# Shaping a nanobody against a Paenibacillus response regulator

The surface this nanobody covers on its target, a response regulator from Paenibacillus, consists of an exposed strand, the helices on either side and short stretches of loop. It offers backbone groups for hydrogen bonding and a mix of charged and nonpolar side chains.

Target sequence, possibly a single domain of the protein: MEAGIHREFPTMSKKINENINVALVDRDSEWCCRFAKLLETETDIHLINTSATKEEAVRASLQLDVDVVVVNATLQPSGCDGLDATKDILAKKDVPVITVASSADPEVIVEAITVGAVNFISKADM

Starting nanobody: EVQLVESGGGLVQAGGSLRLSCAASGRDDSVQYVGWFRQAPGKERTFVARISWSSGSTYYADSVKGRFTISRDNAKNTVYLQMNSLKPEDTAIYYCAAGRLPGAFESWDYWGQGTQVTVSS

Modelled complex:
């Protein structure tokens, strides 16, 4: 489990052996809680903020000491606002963004990489 | 039902110290994080610090790093905020918050009524 988490957060080599601050963007509070519990098993990776909207995610990414942002591709029931949030964050800050989605839909994966995400995680694999 | 009661506020001179307490009654496993927020007159409520109840990991706003320390006593269901080197800018109502997930911008499930801290120059 520990090795899998570090594999999913790839561009933090300058922070190996230091605390890593994670911001999570997802509307599914039950999944967010499971994700938070997973991070609590690591001594060096900390969830410092959760957001449910694109606007909150951008604000948190700019104002907090965030090392990695994990963004659900779908923040609205009918859209991919998470990919828009990724684009907006990366337009303003050089921070790794990892996309999370309920399934590994190839079209969503391609779009996530296209907007600049460094990795993609299926919720089913977690 | 989870209820949060803050205490320890008061009037203090600049450079002084105060210790705030947040007693959590009715706490169950749904409370995983406890945080402190503050609201200065005419301003929005802003994040101060938070602690993970289970792991004890902490995170602080830049404006209080090195001056404030958040801690917990699991046996007493209480979280503390030790505030040192206080400045007039720290004058605010301090609120305790608790929830399943941490948030800097109002994602907390439970809130206390607040305790006033006034720092005179």
């Amino acid at each position: 489990m520990e090795a899998g988490i570090h594999r999913e957060f790839p561009t933090m080599s300058k922070k190996i052996n230091e605390n890593i601050n994670v911001a999570l963007v997802d509307r599914d509070s039950e999944w967010c809680c499971r994700f938070a519990k997973l991070l609590e098993t690591e001594t060096d990776i900390h969830l410092i903020n959760t957001s449910a909207t694109k606007e909150e995610a951008v604000r948190a990414s700019l104002q907090l000491d965030v090392d990695v942002v994990v963004v659900n591709a779908t923040l609205q029931p009918s859209g991919c606002d998470g990919l828009d949030a990724t684009k907006d964050i990366l337009a303003k800050k050089d921070v790794p963004v990892i996309t999370v989605a309920s399934s590994a839909d190839p079209e969503v994966i391609v779009e996530a990489i296209t907007v600049g995400a460094v990795n993609f995680i299926s919720k089913a694999d977690m | 039902e989870v209820q949060l009661v803050e205490s320890g506020g008061g009037l203090v001179q600049a450079g002084g110290s105060l210790r705030l307490s947040c007693a959590a009654s009715g706490r169950d496993d749904s409370v995983q994080y406890v945080g402190w927020f503050r609201q200065a007159p005419g301003k929005e409520r802003t994040f101060v610090a938070r602690i993970s109840w289970s792991s004890g990991s902490t995170y602080y706003a830049d404006s209080v790093k090195g001056r404030f320390t958040i801690s917990r006593d699991n046996a007493k269901n209480t979280v503390y905020l030790q505030m040192n080197s206080l400045k007039p800018e720290d004058t605010a109502i301090y609120y305790c918050a608790a929830g399943r997930l941490p948030g800097a911008f109002e994602s907390w499930d439970y809130w206390g009524q607040g305790t006033q801290v006034t720092v005179s120059s």

All structures and outcomes here are computed, with each mutation's effect inferred from how a structure predictor rates the interface rather than from measurement. Residues are numbered sequentially along each chain, without an antibody numbering scheme. Each trial modifies the parent, meaning the best design so far.

## The central strand and its edges

Trial 1 combines G99S and A104V in the binder's CDR3. G99 has no consistent target contact, while A104 rests against target L64 and hydrogen bonds through its backbone to target N49. Predicted affinity is essentially unchanged, so the parent stays. V104 keeps those contacts, S99 finds no partner, and binder P102 settles against target T50. Position 104 seems to have room for a small branched side chain.

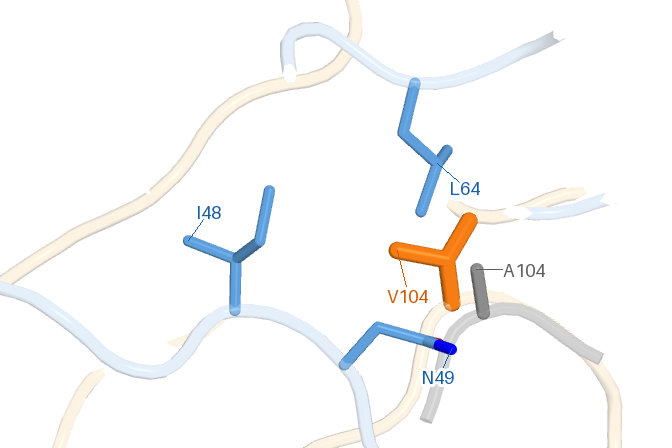
A104V beside target I48, N49 and L64, with the old side chain gray, the new one orange and target residues blue. Dashes in these pictures mark polar contacts in a single prediction; the text counts only contacts that most of the models share.

Trial 2 makes Y59L in CDR2, where the tyrosine lies against target I48 and hydrogen bonds to the backbone of target D65. The modelled interaction gets weaker, and Y59 is kept. Leucine still reaches I48 but has no hydroxyl to offer D65, which probably explains the loss.

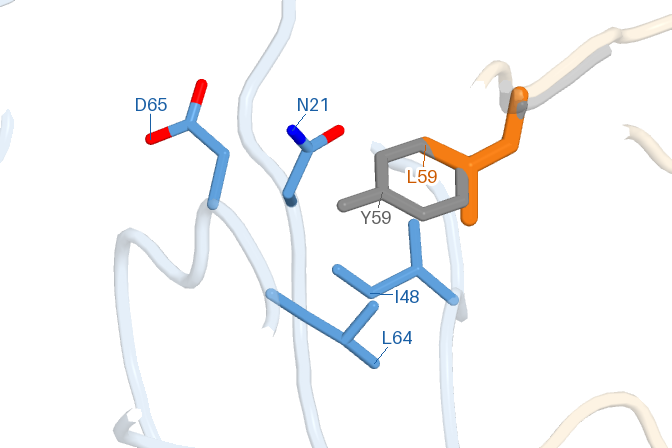
Y59L with target N21, I48, L64 and D65.

Trial 3 changes CDR3 with G99S, R100S, P102V and W108R. R100 forms a salt bridge with target E30 and touches C33. P102 sits against target L47 and I48, its backbone hydrogen bonded to T50, while G99 and W108 make no lasting contact. Predicted affinity decreases sharply, and the set is dropped. The binder can no longer be placed reliably. Proline may hold the loop in shape for pairing with the strand, but its part cannot be separated from the others.

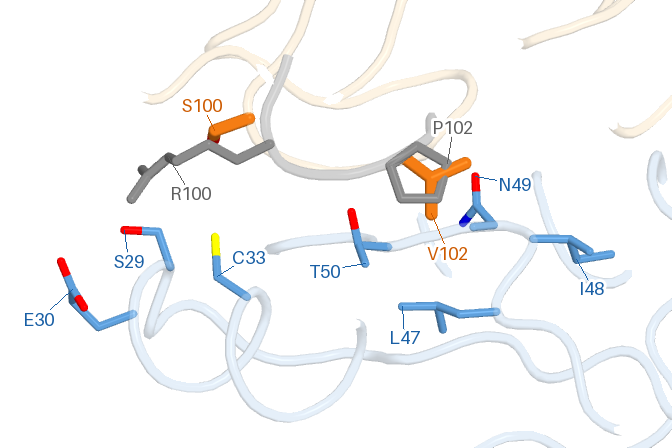
P102V and R100S near target S29, E30, C33 and L47 through T50.

In trial 4, R50F replaces a CDR2 arginine that hydrogen bonds to the backbone of target L47. The result is a much weaker modelled interaction, and the parent stands. No dependable binding geometry emerges. A phenyl ring cannot donate that hydrogen bond, which may matter in this particular sequence background.

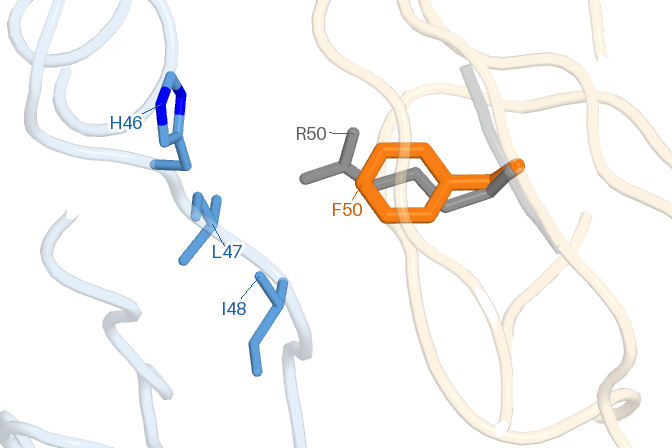
R50F overlaid on the parent's pose, beside target H46, L47 and I48.

Trial 5 brings together V34T, R50F, S54R and A104V. In the parent, V34 has no regular target partner, R50 bonds to the backbone of target L47, S54 grazes target E40, and A104 meets target N49 and L64. Predicted affinity increases, and all four mutations enter the new parent.

F50 now lies against target I48, and R54 runs along target K37 and E40, forming a salt bridge with the latter. V104 preserves the alanine's contacts and T34 makes none. Binder S55 also presses against E40, and binder S57 gains a hydrogen bond to target H46. Since R50F alone is so costly, its effect evidently depends on the accompanying mutations. A better seated CDR2 may compensate for the lost arginine, though no single mutation can take the credit.

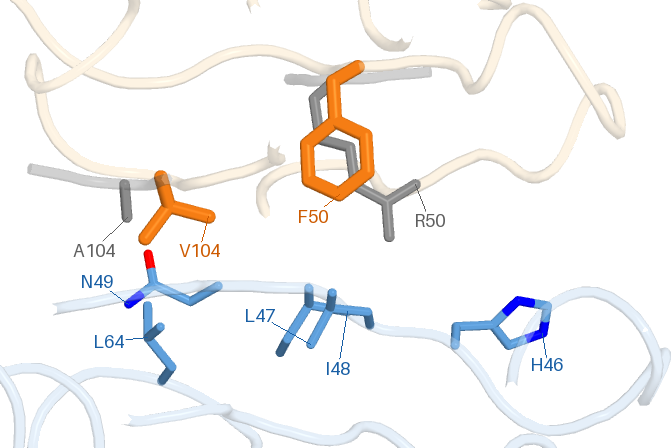
A104V and R50F with target H46, L47, I48, N49 and L64.

## The helix beneath CDR2 and CDR3

Trial 6 pairs G99S with R100D. G99 has no stable contact, whereas R100 bridges to target E30 and leans on C33. The modelled interaction gets stronger, so both mutations are carried forward. D100 keeps only the C33 contact, S99 stays uninvolved, and binder F105 loses touch with target Q63. These contacts do not explain the gain, but they show that the E30 salt bridge is dispensable here.

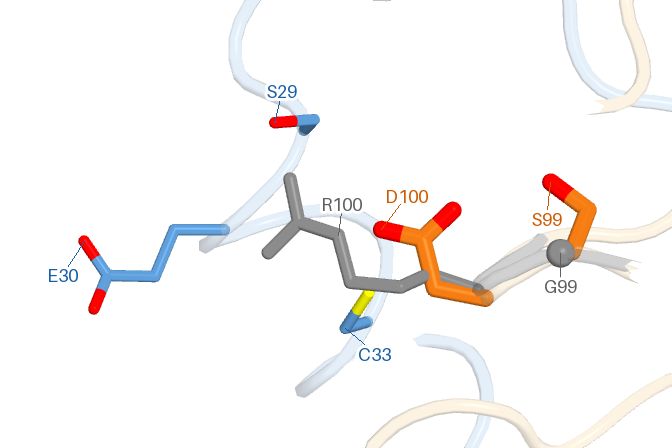
R100D and G99S near target S29, E30 and C33.

Trial 7 tests R54Y, replacing the arginine that lies along target K37 and pairs with E40. There is little change in predicted affinity, and R54 remains. Tyrosine touches E40 without a salt bridge. Binder S55 exchanges its close packing against E40 for a hydrogen bond from its own backbone, and binder F105 reaches target L64. A positive charge at position 54 therefore looks optional, at least when another large side chain covers the spot.

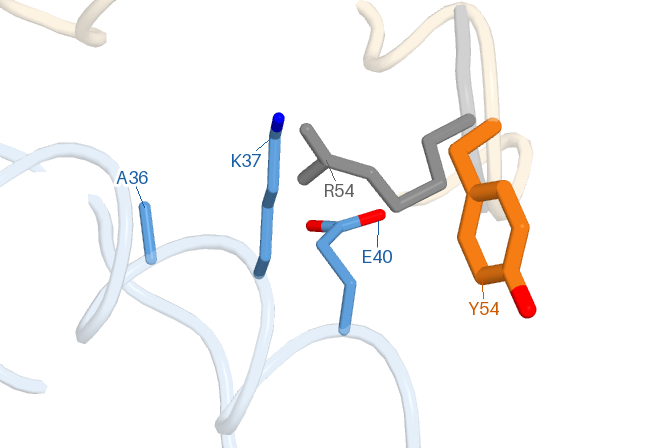
R54Y beside target A36, K37 and E40.

Trial 8 introduces S52K, P102W, G103T and F105L. S52 hydrogen bonds to target E40, P102 pairs with the central strand, G103 skims target I48 through T50, and F105 rests on target R59 and A60. Predicted affinity falls steeply, and none is kept. With no trustworthy pose, the cause is uncertain. Larger residues at 102 and 103 could crowd the strand, and lysine may be too long for the serine's place.

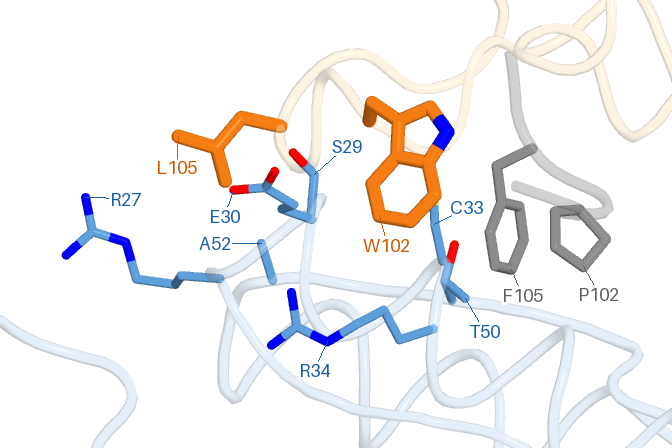
F105L and P102W overlaid on the parent's pose, with target R27, S29, E30, C33, R34, T50 and A52.

Trial 9 makes Q32S and S57H. Binder Q32 has no persistent contact, and S57 hydrogen bonds to target H46. The modelled interaction is about as strong as before, leaving the parent in place. S32 finds no partner, H57 rests against H46, and binder S55 loses its hydrogen bond to target E40. Contact from the histidine ring may offset the missing bonds.

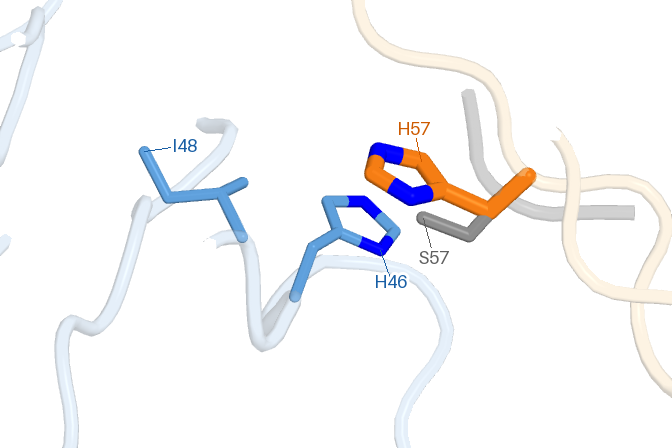
S57H next to target H46 and I48.

## CDR3 between the flanking helices

Trial 10 is S107G, at a CDR3 serine that does not consistently reach the target. Predicted affinity increases, and G107 joins the parent. Glycine makes no contact either, but binder F105 now extends to target Q63 and L64. Binder E106 also comes close to target E56, normally an unfavorable pairing of acids. The benefit is probably indirect, with glycine's backbone freedom letting the loop seat F105 more fully.

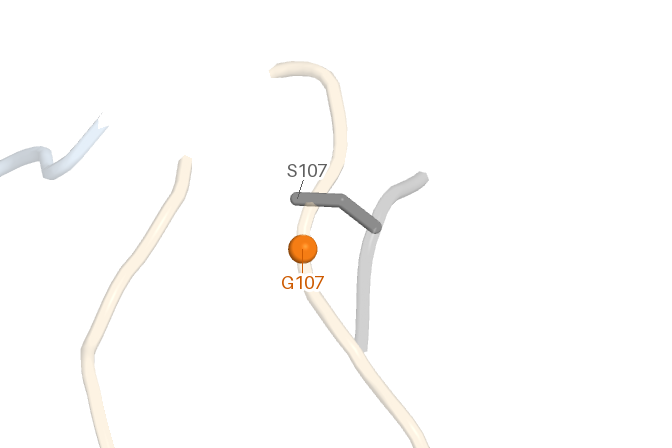
S107G, with no target residue near enough to draw.

Trial 11 combines R54K, L101E, P102W and F105E. R54 meets target K37 and E40, and L101 nestles among target S29, C32, C33 and T50. P102 pairs with the strand, while F105 covers target R59, A60, Q63 and L64. The modelled interaction becomes far weaker, and the variant is discarded. Its placement is too uncertain to read contacts from, but putting carboxylates into two hydrophobic positions is a plausible cause, as is replacing proline with bulky tryptophan.

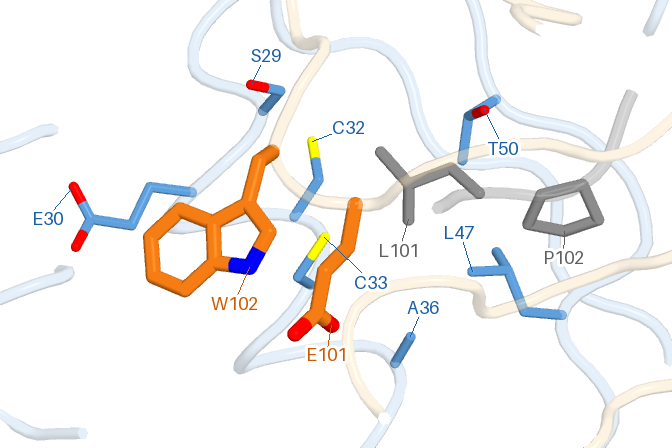
L101E and P102W overlaid on the parent's pose, near target S29, E30, C32, C33, A36, L47 and T50.

In trial 12, F105Y adds a hydroxyl to the ring lying across target R59, A60, Q63 and L64. Predicted affinity holds roughly level, so phenylalanine stays. Tyrosine retains R59 and L64 while giving up A60 and Q63, suggesting that this patch accepts either aromatic ring.

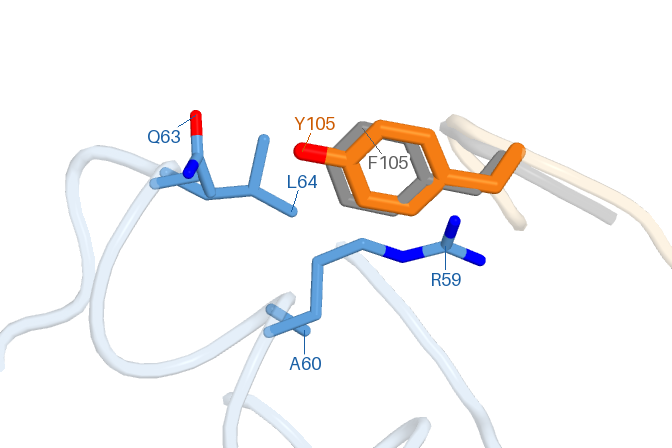
F105Y against target R59, A60, Q63 and L64.

Trial 13 makes L101M and V104T. L101 contacts target S29, C32, C33 and T50, and V104 touches target L64 with its backbone bonded to N49. A large decrease in predicted affinity follows, and neither mutation is adopted. M101 keeps only C32 and T50, whereas T104 retains the valine's contacts. Farther away, binder S55 loses its bond to target E40, and binder R54 approaches the similarly charged target K37. Methionine may fit less snugly than branched leucine, although threonine's polar hydroxyl near L64 could also contribute.

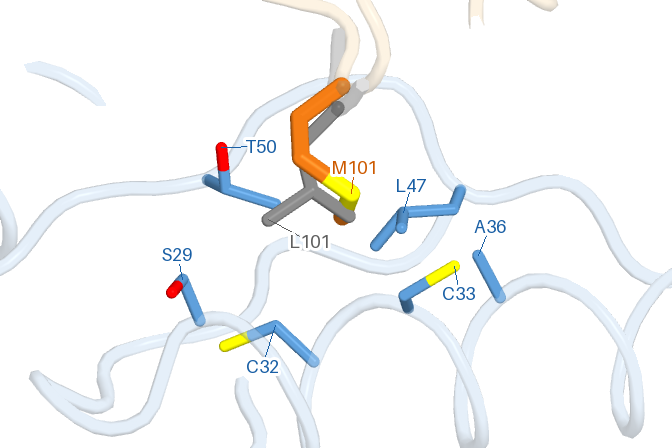
L101M among target S29, C32, C33, A36, L47 and T50.

## Target E40 and the nearby cysteine patch

Trial 14 is S55D, at a serine that sits against target E40 and hydrogen bonds to it. The modelled interaction gets much weaker, and S55 is retained. Aspartate puts a negative charge beside E40, and binder Y33 and S52 lose their hydrogen bonds to that glutamate. The bond from binder S57 to target H46 goes too. Charge repulsion most likely unsettles the whole network.

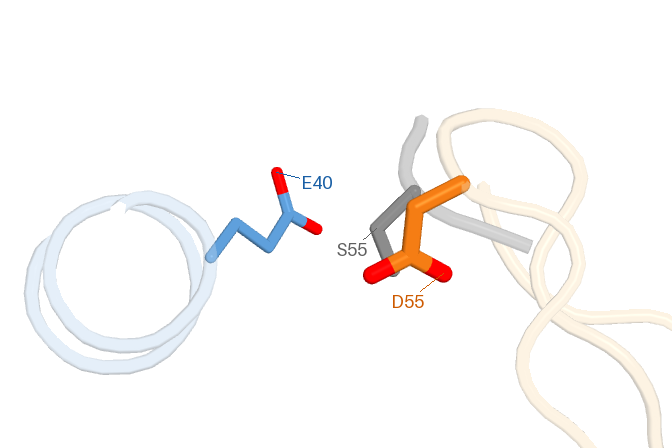
S55D beside target E40.

Trial 15 applies D100R, L101P, V104P and E106D. D100 touches target C33, L101 covers the patch around target C32 and C33, V104 engages target N49 and L64, and E106 lies against target E56. Predicted affinity drops a long way, so the parent is unchanged. No convincing pose is found. Prolines restrict the backbone and remove its amide hydrogens, so they may distort CDR3, though this combination isolates neither.

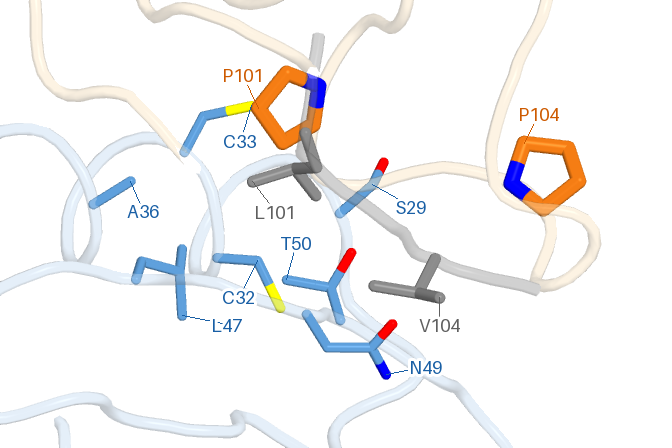
L101P and V104P overlaid on the parent's pose, with target S29, C32, C33, A36, L47, N49 and T50.

Trial 16 groups Y33G, S55T, S57G and L101P. Y33 and S55 hydrogen bond to target E40, S57 bonds to target H46, and L101 occupies the cysteine patch. This variant has a far weaker modelled interaction and is set aside. Its position on the target is unresolved, perhaps because the polar network and the leucine contact are disturbed together.

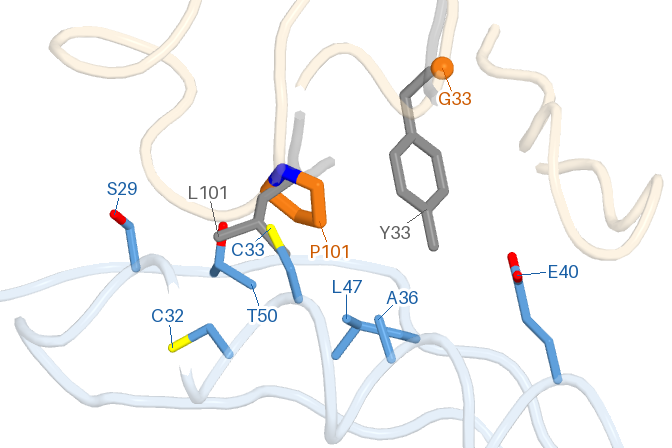
L101P and Y33G overlaid on the parent's pose, with target S29, C32, C33, A36, E40, L47 and T50.

## The whole interface

The best design comes from trial 10 and carries V34T, R50F, S54R, G99S, R100D, A104V and S107G. Its interface is confidently modelled, and its predicted affinity is far above that of the starting nanobody.

Final sequence: EVQLVESGGGLVQAGGSLRLSCAASGRDDSVQYTGWFRQAPGKERTFVAFISWRSGSTYYADSVKGRFTISRDNAKNTVYLQMNSLKPEDTAIYYCAASDLPGVFEGWDYWGQGTQVTVSS

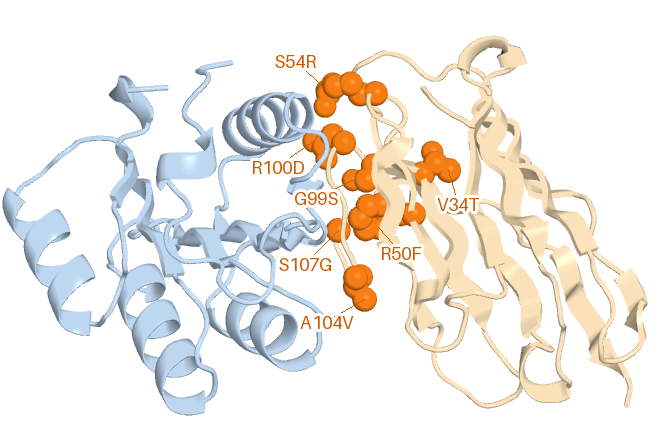
The final complex, with the target pale blue, the binder pale orange and side chains that differ from the start as orange spheres.

The predictions favor a CDR3 whose backbone bonds to target N49 and T50, with proline at binder position 102 and a small nonpolar residue at 104. On either side, they favor leucine at 101 for the cysteine patch and an aromatic ring at 105 near target R59 and L64, apparently helped by glycine at 107.

Target E40 is best met by neutral hydrogen bond donors, here binder Y33, S52 and S55, with arginine or tyrosine at 54. Tyrosine at binder position 59 serves both target I48 and the D65 backbone. Phenylalanine at 50 is supported only alongside the mutations it arrives with.

The clearest thing to avoid is an acid at binder position 55, beside target E40. Replacing L101 or P102, adding prolines to CDR3 and charging its hydrophobic positions are also disfavored in the predictions, though that evidence comes entirely from combined mutations.